# Changing a nanobody against ENPP4

A lysine projects from a helix of human ENPP4, an ectonucleotide pyrophosphatase/phosphodiesterase, and meets acidic side chains of the starting nanobody. Nearby, the binder's CDR3 loop reaches an aromatic patch bordered by aspartates. All structures and binding outcomes here are predictions from computed models of the complex, not measurements.

Target sequence: LPPKLLLVSFDGFRADYLKNYEFPHLQNFIKEGVLVEHVKNVFITKTFPNHYSIVTGLYEESHGIVANSMYDAVTKKHFSDSNDKDPFWWNEAVPIWVTNQLQENRSSAAAMWPGTDVPIHDTISSYFMNYNSSVSFEERLNNITMWLNNSNPPVTFATLYWEEPDASGHKYGPEDKENMSRVLKKIDDLIGDLVQRLKMLGLWENLNVIITSDHGMTQCSQDRLINLDSCIDHSYYTLIDLSPVAAILPKINRTEVYNKLKNCSPHMNVYLKEDIPNRFYYQHNDRIQPIILVADEGWTIVLNESSQKLGDHGYDNSLPSMHPFLAAHGPAFHKGYKHSTINIVDIYPMMCHILGLKPHPNNGTFGHTKCLLVDQWCI

Starting nanobody: EVQLVESGGGLVQPGGSLRLSCAASGFTFDDYAMSWVRQAPGKGLEWVADIYQDGSEKYYVDSVKGRFTISRDNAKKSLYLQMNSLRAEDTAVYYCAKESYDILTGYSWDYRGQGTLVTVSS

The two are predicted to dock like this:
């Protein structure tokens, strides 16, 4: 039988939710498979960059999706919800579904994973859904399972994306235990539905399933605001992205803009592009702006005096609150094995191995994940 | 265009009750979760409660749990907030909001109405 893989993301699923809340269905999934307790994601810790890093194995500077809001000064293009489908943004890398479906007798399917409704290198996922947040998890799951069961050539790689717990984490904050407990219980029920549906369709025994996320969530407060308007006039710069990592395109001399910003708040670091810490791997792309502002955990950069969010993400990727988890089950994976930490870019070469694909050049390290796999000698 | 019209505010003594209403139009009401948010004098917006599209799930900020009840009538395109055991700290302008989530821009409240003032004072 050809190897098959389903990659599932629950957006904003912070790693320590697993220890702090009840997940009977997910815990049963983990018990019969593997768990990675912390996945160190890429900076900035935002949705589009990290989902693309999972499927390319690349840091953001190398794959070109450097934020959820971007500007390219050469082409004058803005990355936005009206322009996020332009292949220009995505073509600096080759995601795994493209490599997979270019193999003989293979296709790929996608339910809402970022980028899967874009023709990347003139190749769009063989089966896909256009992004629409109103489409239920059940409908996404129905489409994915129908494609896994009924496609010719067969679907060997499938992705499924769900917006929770990110949306609720923004709304309530991760420290609201009562409201987050209800949200997380619903997600666990969805995981139970997923497993049950795969069993009922006869897919469970021969399908590898990875359940992961792109980032975590940290608590914010109206008491922790950095008002950018109090430090610098809007006329001196173009704002490409605001919080918690602001992307600043100067309209005047860059050093002059930097000097106005550098003492704005003790809760914000201001970097010239060449001074961005090397550990972020966030410097060598033209879409990274000349000045970035990085708020301390739990602080929000604002223009007007208020924020609508009680939780946020995008902060320093060394923060445990920004880290998701990874769980996996299937014929490629051990049963009952727990691993402490991998890098999010390590997921790509592992998936390529499971699918028998030659990985493109990437930043992942196969050795970090080989102990999860039954066909590898774990030393 | 989205329209949200709040009513039912007023002056009330501590321990009293009020029922807020919101008439919605310009969108498919049944497709969206709805929220009440409030703004106390000199303060930022605070989320108070929300309710799922079908009314099946309701969530509250800790300070109002057990005192406030959110409800909706999808046939009437209306959202309600029953406020009991009111306290001085509940004094605020209350806004009805349509919730939305976009994968790029994140979670937001669309609160376009004038709001309705609730004053809790002896």
């Amino acid at each position: 039988l050809p190897p098959k893989l389903l990659l599932v993301s629950f957006d904003g699923f912070r790693a320590d939710y697993l220890k702090n809340y009840e997940f009977p269905h997910l815990q049963n999934f983990i018990k019969e498979g593997v768990l990675v307790e912390h996945v160190k994601n890429v900076f900035i810790t935002k949705t589009f960059p990290n989902h693309y890093s999972i499927v390319t194995g690349l840091y953001e500077e190398s794959h070109g999706i450097v934020a959820n809001s971007m500007y390219d000064a050469v082409t004058k293009k803005h990355f936005s919800d009206s322009n996020d489908k332009d292949p220009f943004w995505w073509n600096e890398a080759v995601p795994i579904w493209v490599t997979n479906q270019l193999q003989e007798n293979r296709s790929s399917a996608a339910a809402m994973w970022p980028g899967t409704d874009v023709p990347i290198h003139d190749t769009i996922s063989s089966y896909f859904m256009n992004y629409n947040s109103s489409v239920s998890f059940e409908e996404r799951l129905n489409n994915i399972t129908m494609w896994l069961n009924n496609s010719n050539p067969p679907v060997t790689f499938a992705t499924l994306y769900w917006e929770e717990p990110d949306a609720s984490g923004h709304k309530y904050g991760p420290e609201d235990k009562e409201n987050m407990s209800r949200v997380l219980k619903k997600i666990d029920d969805l995981i139970g539905d997923l497993v049950q549906r795969l069993k009922m369709l006869g897919l469970w025994e021969n399908l590898n399933v990875i359940i992961t996320s792109d980032h975590g969530m940290t608590q914010c407060s109206q008491d922790r605001l950095i008002n950018l308007d109090s430090c610098i006039d809007h006329s001196y710069y173009t704002l490409i992205d605001l919080s918690p990592v602001a992307a600043i395109l100067p309209k005047i001399n860059r050093t002059e803009v930097y000097n106005k910003l550098k003492n704005c708040s003790p809760h914000m670091n201001v970097y010239l592009k060449e001074d961005i810490p090397n550990r972020f791997y966030y410097q060598h792309n033209d879409r990274i702006q000349p000045i970035i502002l990085v708020a301390d955990e739990g602080w929000t950069i604002v223009l007007n005096e208020s924020s609508q969010k009680l939780g946020d993400h995008g902060y320093d990727n060394s923060l445990p609150s920004m880290h998701p988890f990874l769980a996996a089950h299937g014929p490629a994976f051990h049963k009952g094995y727990k691993h402490s930490t991998i890098n999010i870019v390590d997921i790509y070469p592992m998936m390529c191995h499971i699918l028998g694909l030659k990985p493109h050049p990437n930043n992942g390290t196969f050795g970090h994940t080989k102990c999860l796999l039954v066909d590898q000698w774990c030393i | 265009e989205v329209q949200l019209v709040e009513s039912g505010g007023g002056l009330v003594q501590p321990g009293g009750s009020l029922r807020l209403s919101c008439a919605a139009s310009g969108f498919t009401f049944d497709d969206y979760a709805m929220s009440w948010v409030r703004q106390a004098p000199g303060k930022g917006l605070e989320w108070v409660a929300d309710i799922y599209q079908d009314g099946s799930e309701k969530y509250y900020v800790d300070s109002v749990k057990g005192r406030f009840t959110i409800s909706r009538d999808n046939a009437k395109k209306s959202l309600y907030l029953q406020m009991n055991s009111l306290r001085a700290e509940d004094t605020a302008v209350y806004y009805c909001a349509k919730e939305s989530y976009d994968i790029l821009t994140g979670y937001s409240w669309d609160y376009r109405g004038q709001g309705t003032l609730v004053t809790v004072s002896s």

Numbering runs sequentially along each chain and follows no antibody scheme. The lysine is target K171, which forms salt bridges with binder D50 and E99. Binder I103 rests against the target's aromatic F48, Y131 and Y161, while binder L104 lies beside target D81 and D84. Each design is made from, and compared with, the best one so far, called the parent sequence.

## Design 1: D102N/G106D/W109F

D102N/G106D/W109F is disfavored by the calculation, so the starting nanobody remains the parent sequence. In CDR3, N102 replaces a like-charge approach to target D81 with a hydrogen bond, and F109 keeps the contact with target Q308.

Glycine 106 has no stable partner, whereas aspartate there touches target H170 and pairs with K309, but also comes close to target D166 and D312. That repulsion may outweigh the gains, although no change is tested alone.

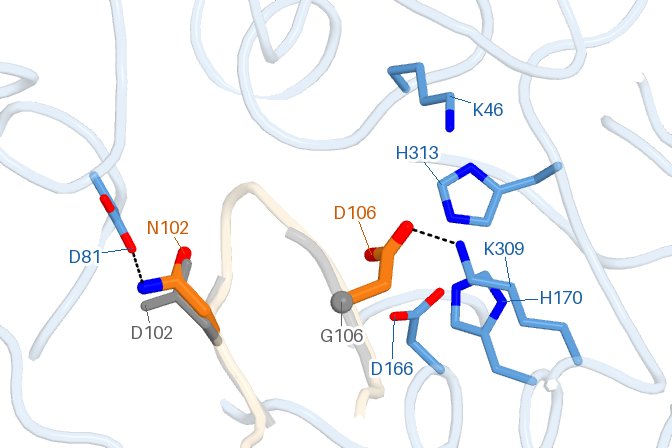
G106D and D102N near target D81, D166, H170 and K309, with old side chains gray, new ones orange and target residues blue. Dashes in these pictures mark polar contacts in a single prediction; the description keeps to bonds found in a majority of the models.

## Design 2: Y52W/D102N/Y107F/W109F/Y111H

Y52W/D102N/Y107F/W109F/Y111H is predicted to bind far more tightly and becomes the parent sequence. In CDR2, W52 still lies against target K186 and adds a hydrogen bond to target Y172. Binder N102 again hydrogen-bonds to target D81. The new phenylalanines retain the contacts with target K171 and Q308, and binder H111 gives up a marginal one with Q308.

Relieved repulsion and the new hydrogen bonds plausibly contribute, but the credit belongs to the set. Since D102N/W109F also appears in design 1, suspicion there falls further on G106D.

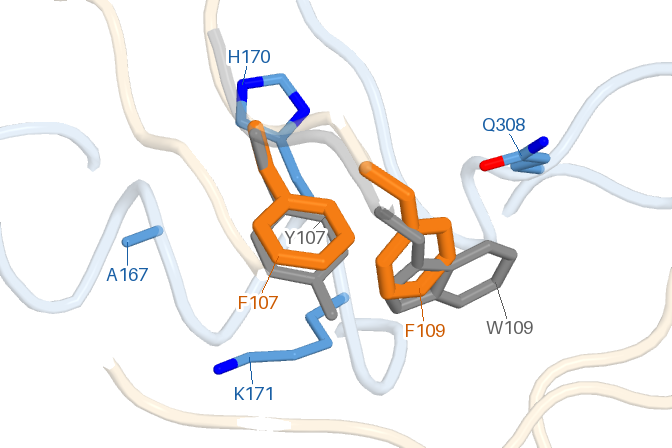
Y107F and W109F beside target A167, H170, K171 and Q308.

## Design 3: D30S/A33Y

D30S/A33Y leaves predicted affinity about the same and is not kept. In CDR1, position 30 has no lasting target contact as either residue. Tyrosine 33 reaches farther than alanine but only grazes target K171, so the added bulk seems to achieve little.

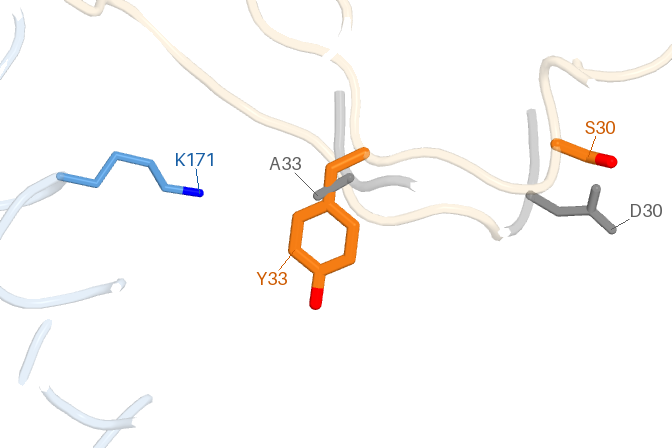
A33Y and D30S shown with target K171.

## Design 4: D31H/Y101K/F109Y

D31H/Y101K/F109Y is expected to reduce affinity, and the parent sequence stands. In CDR3, Y101 lies against target E163 and A167 and hydrogen-bonds to D166. Lysine gains a salt bridge to target E164 and a backbone hydrogen bond to S133, but loses A167 and D166.

The ring's fit may matter more here than a complementary charge. The other changes cloud that inference: binder H31 loses a faint contact with target S134, and Y109 stays against target Q308.

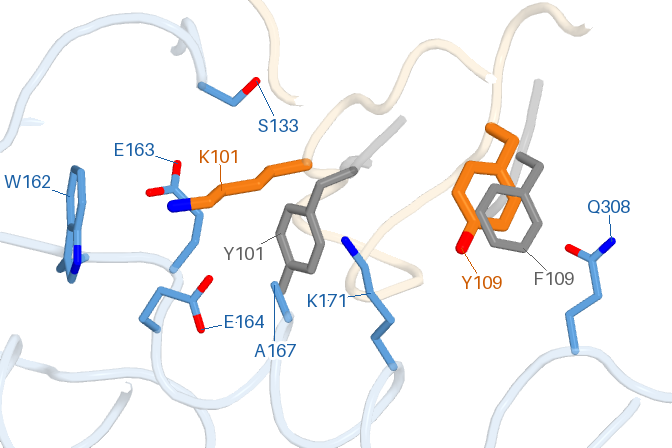
Y101K and F109Y with target S133, E163, E164, A167 and Q308.

## Design 5: Q53Y/I103W/L104K

The calculation favors Q53Y/I103W/L104K, which becomes the parent sequence. Tryptophan 103 keeps isoleucine's contacts with target F48, Y131 and Y161 and extends to M112, W113 and P114. A broad indole ring suits such a nonpolar, aromatic surface.

Like leucine, lysine 104 lies along target F48, N68 and F79, but its charged tip also forms salt bridges with target D81 and D84. Binder position 53 has no stable contact before or after, so the CDR3 changes are the likelier contributors.

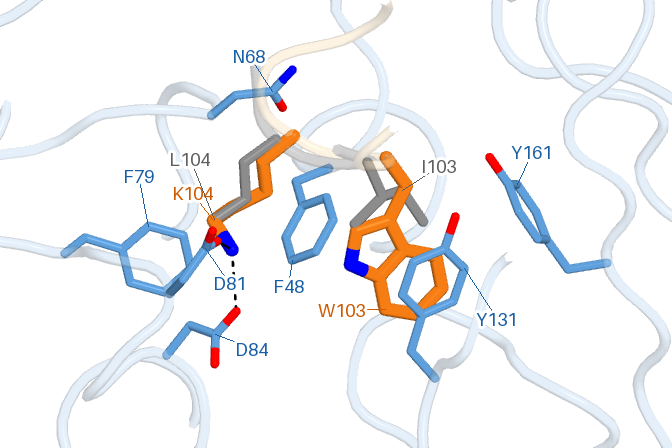
L104K and I103W among target F48, N68, F79, D81, D84, Y131 and Y161.

## Design 6: A33D/Y53Q

With A33D/Y53Q, expected affinity is essentially unchanged, and design 5 remains the parent sequence. Binder D33 forms a salt bridge with target K171 where alanine has no contact, while position 53 still has no partner. A sensible new ion pair need not improve the prediction, perhaps because charged groups must shed water to meet.

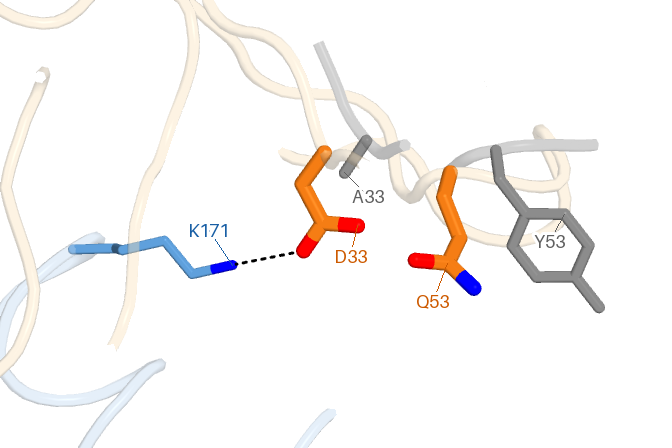
A33D and Y53Q shown with target K171.

## Design 7: Y32H/K104Q

Y32H/K104Q is neither favored nor disfavored by the calculation and is set aside. Binder position 32 does not engage the target in either form. Glutamine 104 gives up the salt bridges to target D81 and D84 but hydrogen-bonds to the backbone of target N68 and D81. One kind of polar contact may compensate for the other.

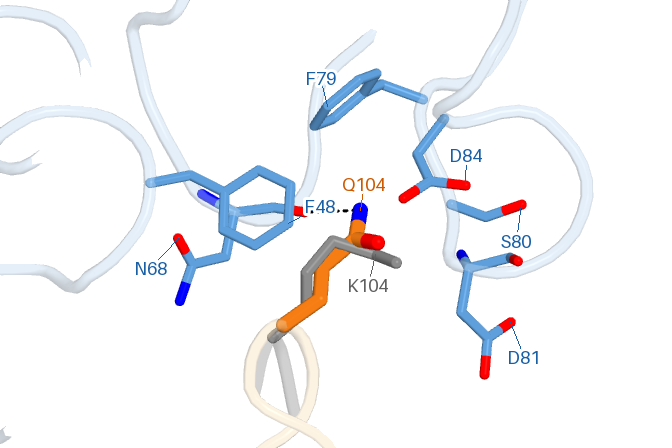
K104Q beside target F48, N68, F79, S80, D81 and D84.

## Design 8: K104Q/F109Y

K104Q/F109Y is predicted to bind more weakly, leaving the parent sequence in place. Binder Q104 again trades salt bridges for hydrogen bonds to the target backbone, now at N68 and S80. Binder Y109 touches target Q308, which F109 does not steadily reach in this parent sequence. Comparison with design 7 casts some doubt on F109Y, but the contacts do not explain the decline.

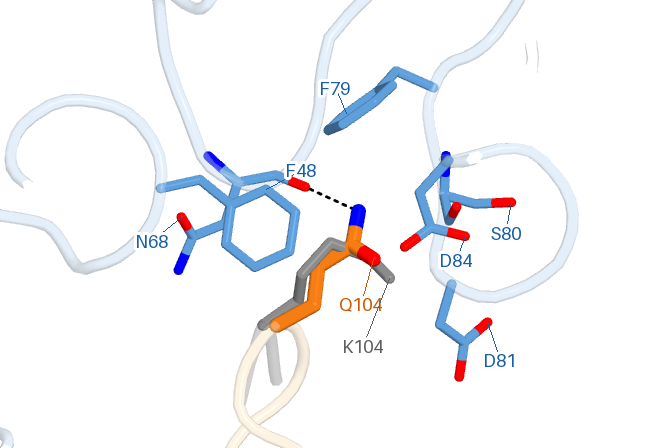
K104Q with target F48, N68, S80, D81 and D84.

## Design 9: K104Q/T105R

K104Q/T105R is predicted to bind about as tightly as the parent sequence and is not carried forward. Threonine 105 only brushes target K309, whereas arginine lies against target D81 and forms a salt bridge with it. With Q104 again bonding to the target backbone, the positive charge in effect moves one place along CDR3, apparently an even exchange.

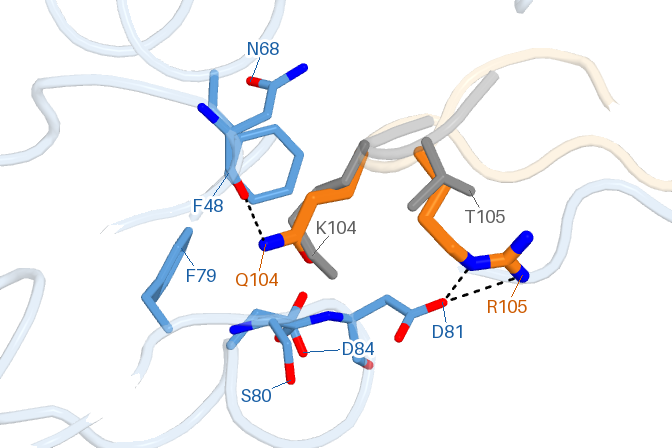
K104Q and T105R near target F48, N68, S80, D81 and D84.

## Design 10: N102R/W103I/F107E

The calculation disfavors N102R/W103I/F107E, so these changes are dropped. Binder R102 turns the hydrogen bond with target D81 into a salt bridge. However, I103 retains only target F48 and Y131 from the tryptophan's broad footprint, and E107 loses the ring's contact with target K171 without pairing with its charge. Lost packing at either position is a plausible cause.

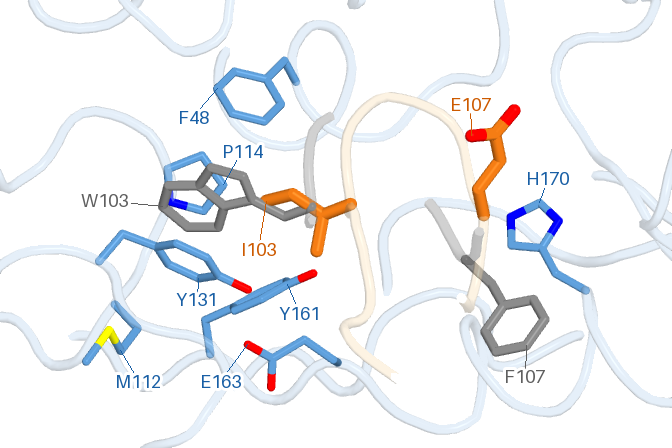
W103I and F107E with target F48, M112, P114, Y131, Y161 and H170.

## Design 11: A33D/K104Q/T105R

A33D/K104Q/T105R is expected to enhance affinity and replaces design 5 as the parent sequence. Binder D33 adds a salt bridge to target K171, Q104 hydrogen-bonds to the backbone of target N68, and R105 takes over the lysine's pairing with target D81. Elsewhere, binder W52 gains a hydrogen bond to target Y172, and W103 a backbone hydrogen bond to target Y131.

Only A33D separates this design from design 9, which suggests that the aspartate helps here. Yet it brings no predicted gain alongside Y53Q in design 6, so its value seems to depend on the rest of the sequence.

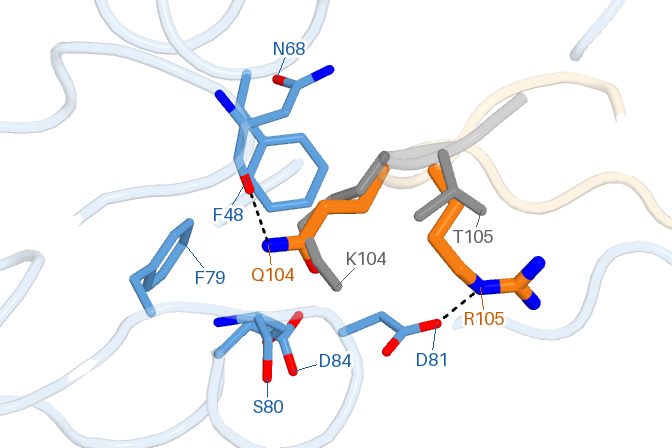
K104Q and T105R beside target F48, N68, F79, S80, D81 and D84.

## Design 12: D54S/F109Y

D54S/F109Y makes no appreciable difference to predicted binding and is not adopted. In CDR2, neither residue at position 54 holds a target contact. The ring at binder position 109 shifts from target Q308 to S307, exchanging one loop contact for another.

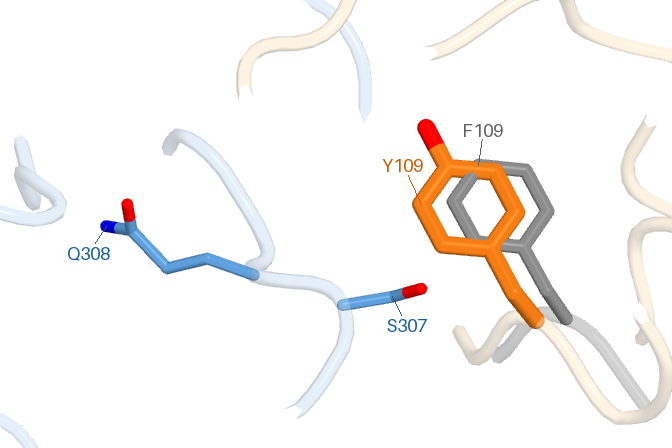
F109Y next to target S307 and Q308.

## Design 13: D54S/K98R/F109Y

Computed affinity stays about level with D54S/K98R/F109Y, and the parent sequence is retained. Binder positions 54 and 98 have no stable target partner before or after, and Y109 only skims target Q308, against which phenylalanine rests. The added hydroxyl appears to offer nothing useful.

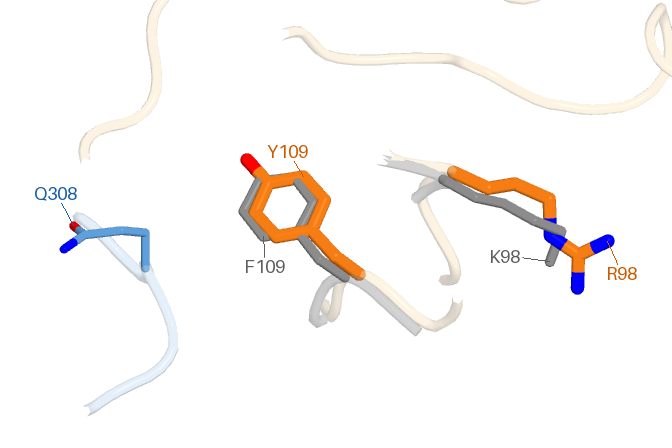
F109Y and K98R shown with target Q308.

## Design 14: E99V

E99V is predicted to bind more weakly and is not kept. Glutamate at this CDR3 position forms a salt bridge with target K171, which the short, uncharged valine hardly reaches. Binder W52 also loses its hydrogen bond to target Y172, and F109 its contact with target Q308. This change is tested alone, so the decline belongs to it, most likely through the lost ion pair.

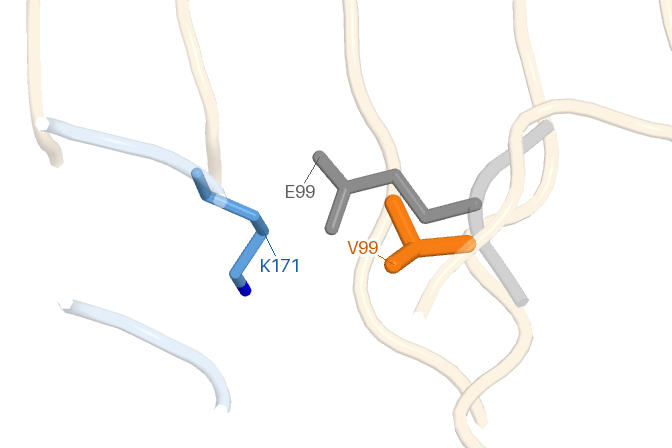
E99V beside target K171.

## The resulting nanobody

Design 11 is the best overall and is predicted to bind far more tightly than the starting nanobody, with a confidently modeled interface. It carries A33D/Y52W/Q53Y/D102N/I103W/L104Q/T105R/Y107F/W109F/Y111H.

Final sequence: EVQLVESGGGLVQPGGSLRLSCAASGFTFDDYDMSWVRQAPGKGLEWVADIWYDGSEKYYVDSVKGRFTISRDNAKKSLYLQMNSLRAEDTAVYYCAKESYNWQRGFSFDHRGQGTLVTVSS

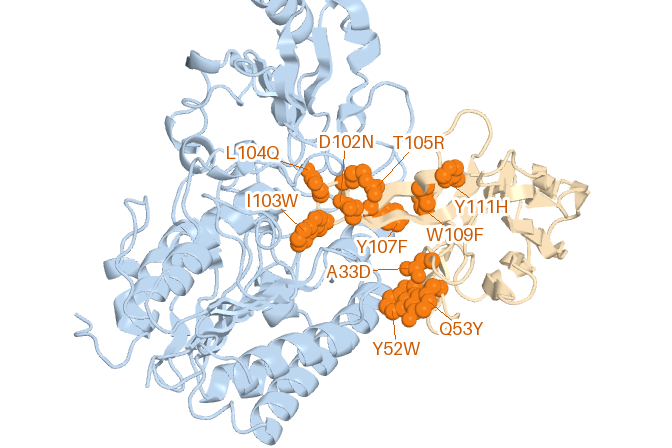
The whole final complex, with the target pale blue, the binder pale orange and side chains that differ from the start as orange spheres.

## What ENPP4 wants from a binder

The predictions favor acidic side chains around target K171, at binder positions 33, 50 and 99, with the most direct evidence for E99. They also favor designs with well-placed aromatic rings: W103 across the target's F48/Y131/Y161 patch, Y101 beside target E163 and D166, F107 against target K171, and W52 by target Y172 and K186.

Near target D81, the favored designs have a neutral hydrogen-bonding residue at binder position 102 and a positive charge close by, either K104 or R105 accompanied by Q104. Binder W47, E57, Y59 and K65 complete the interface along the target's stretch from Y172 to K186, although no design varies them.

Mostly on the evidence of combined changes, the predictions argue against acids at binder positions 102, 106 and 107, lysine at 101, and a smaller side chain at 103. Tyrosine at 109 and the changes at 30, 32, 54 and 98 show no predicted benefit. A new charge is most promising where it reaches a partner, avoids like charges and preserves the surrounding packing.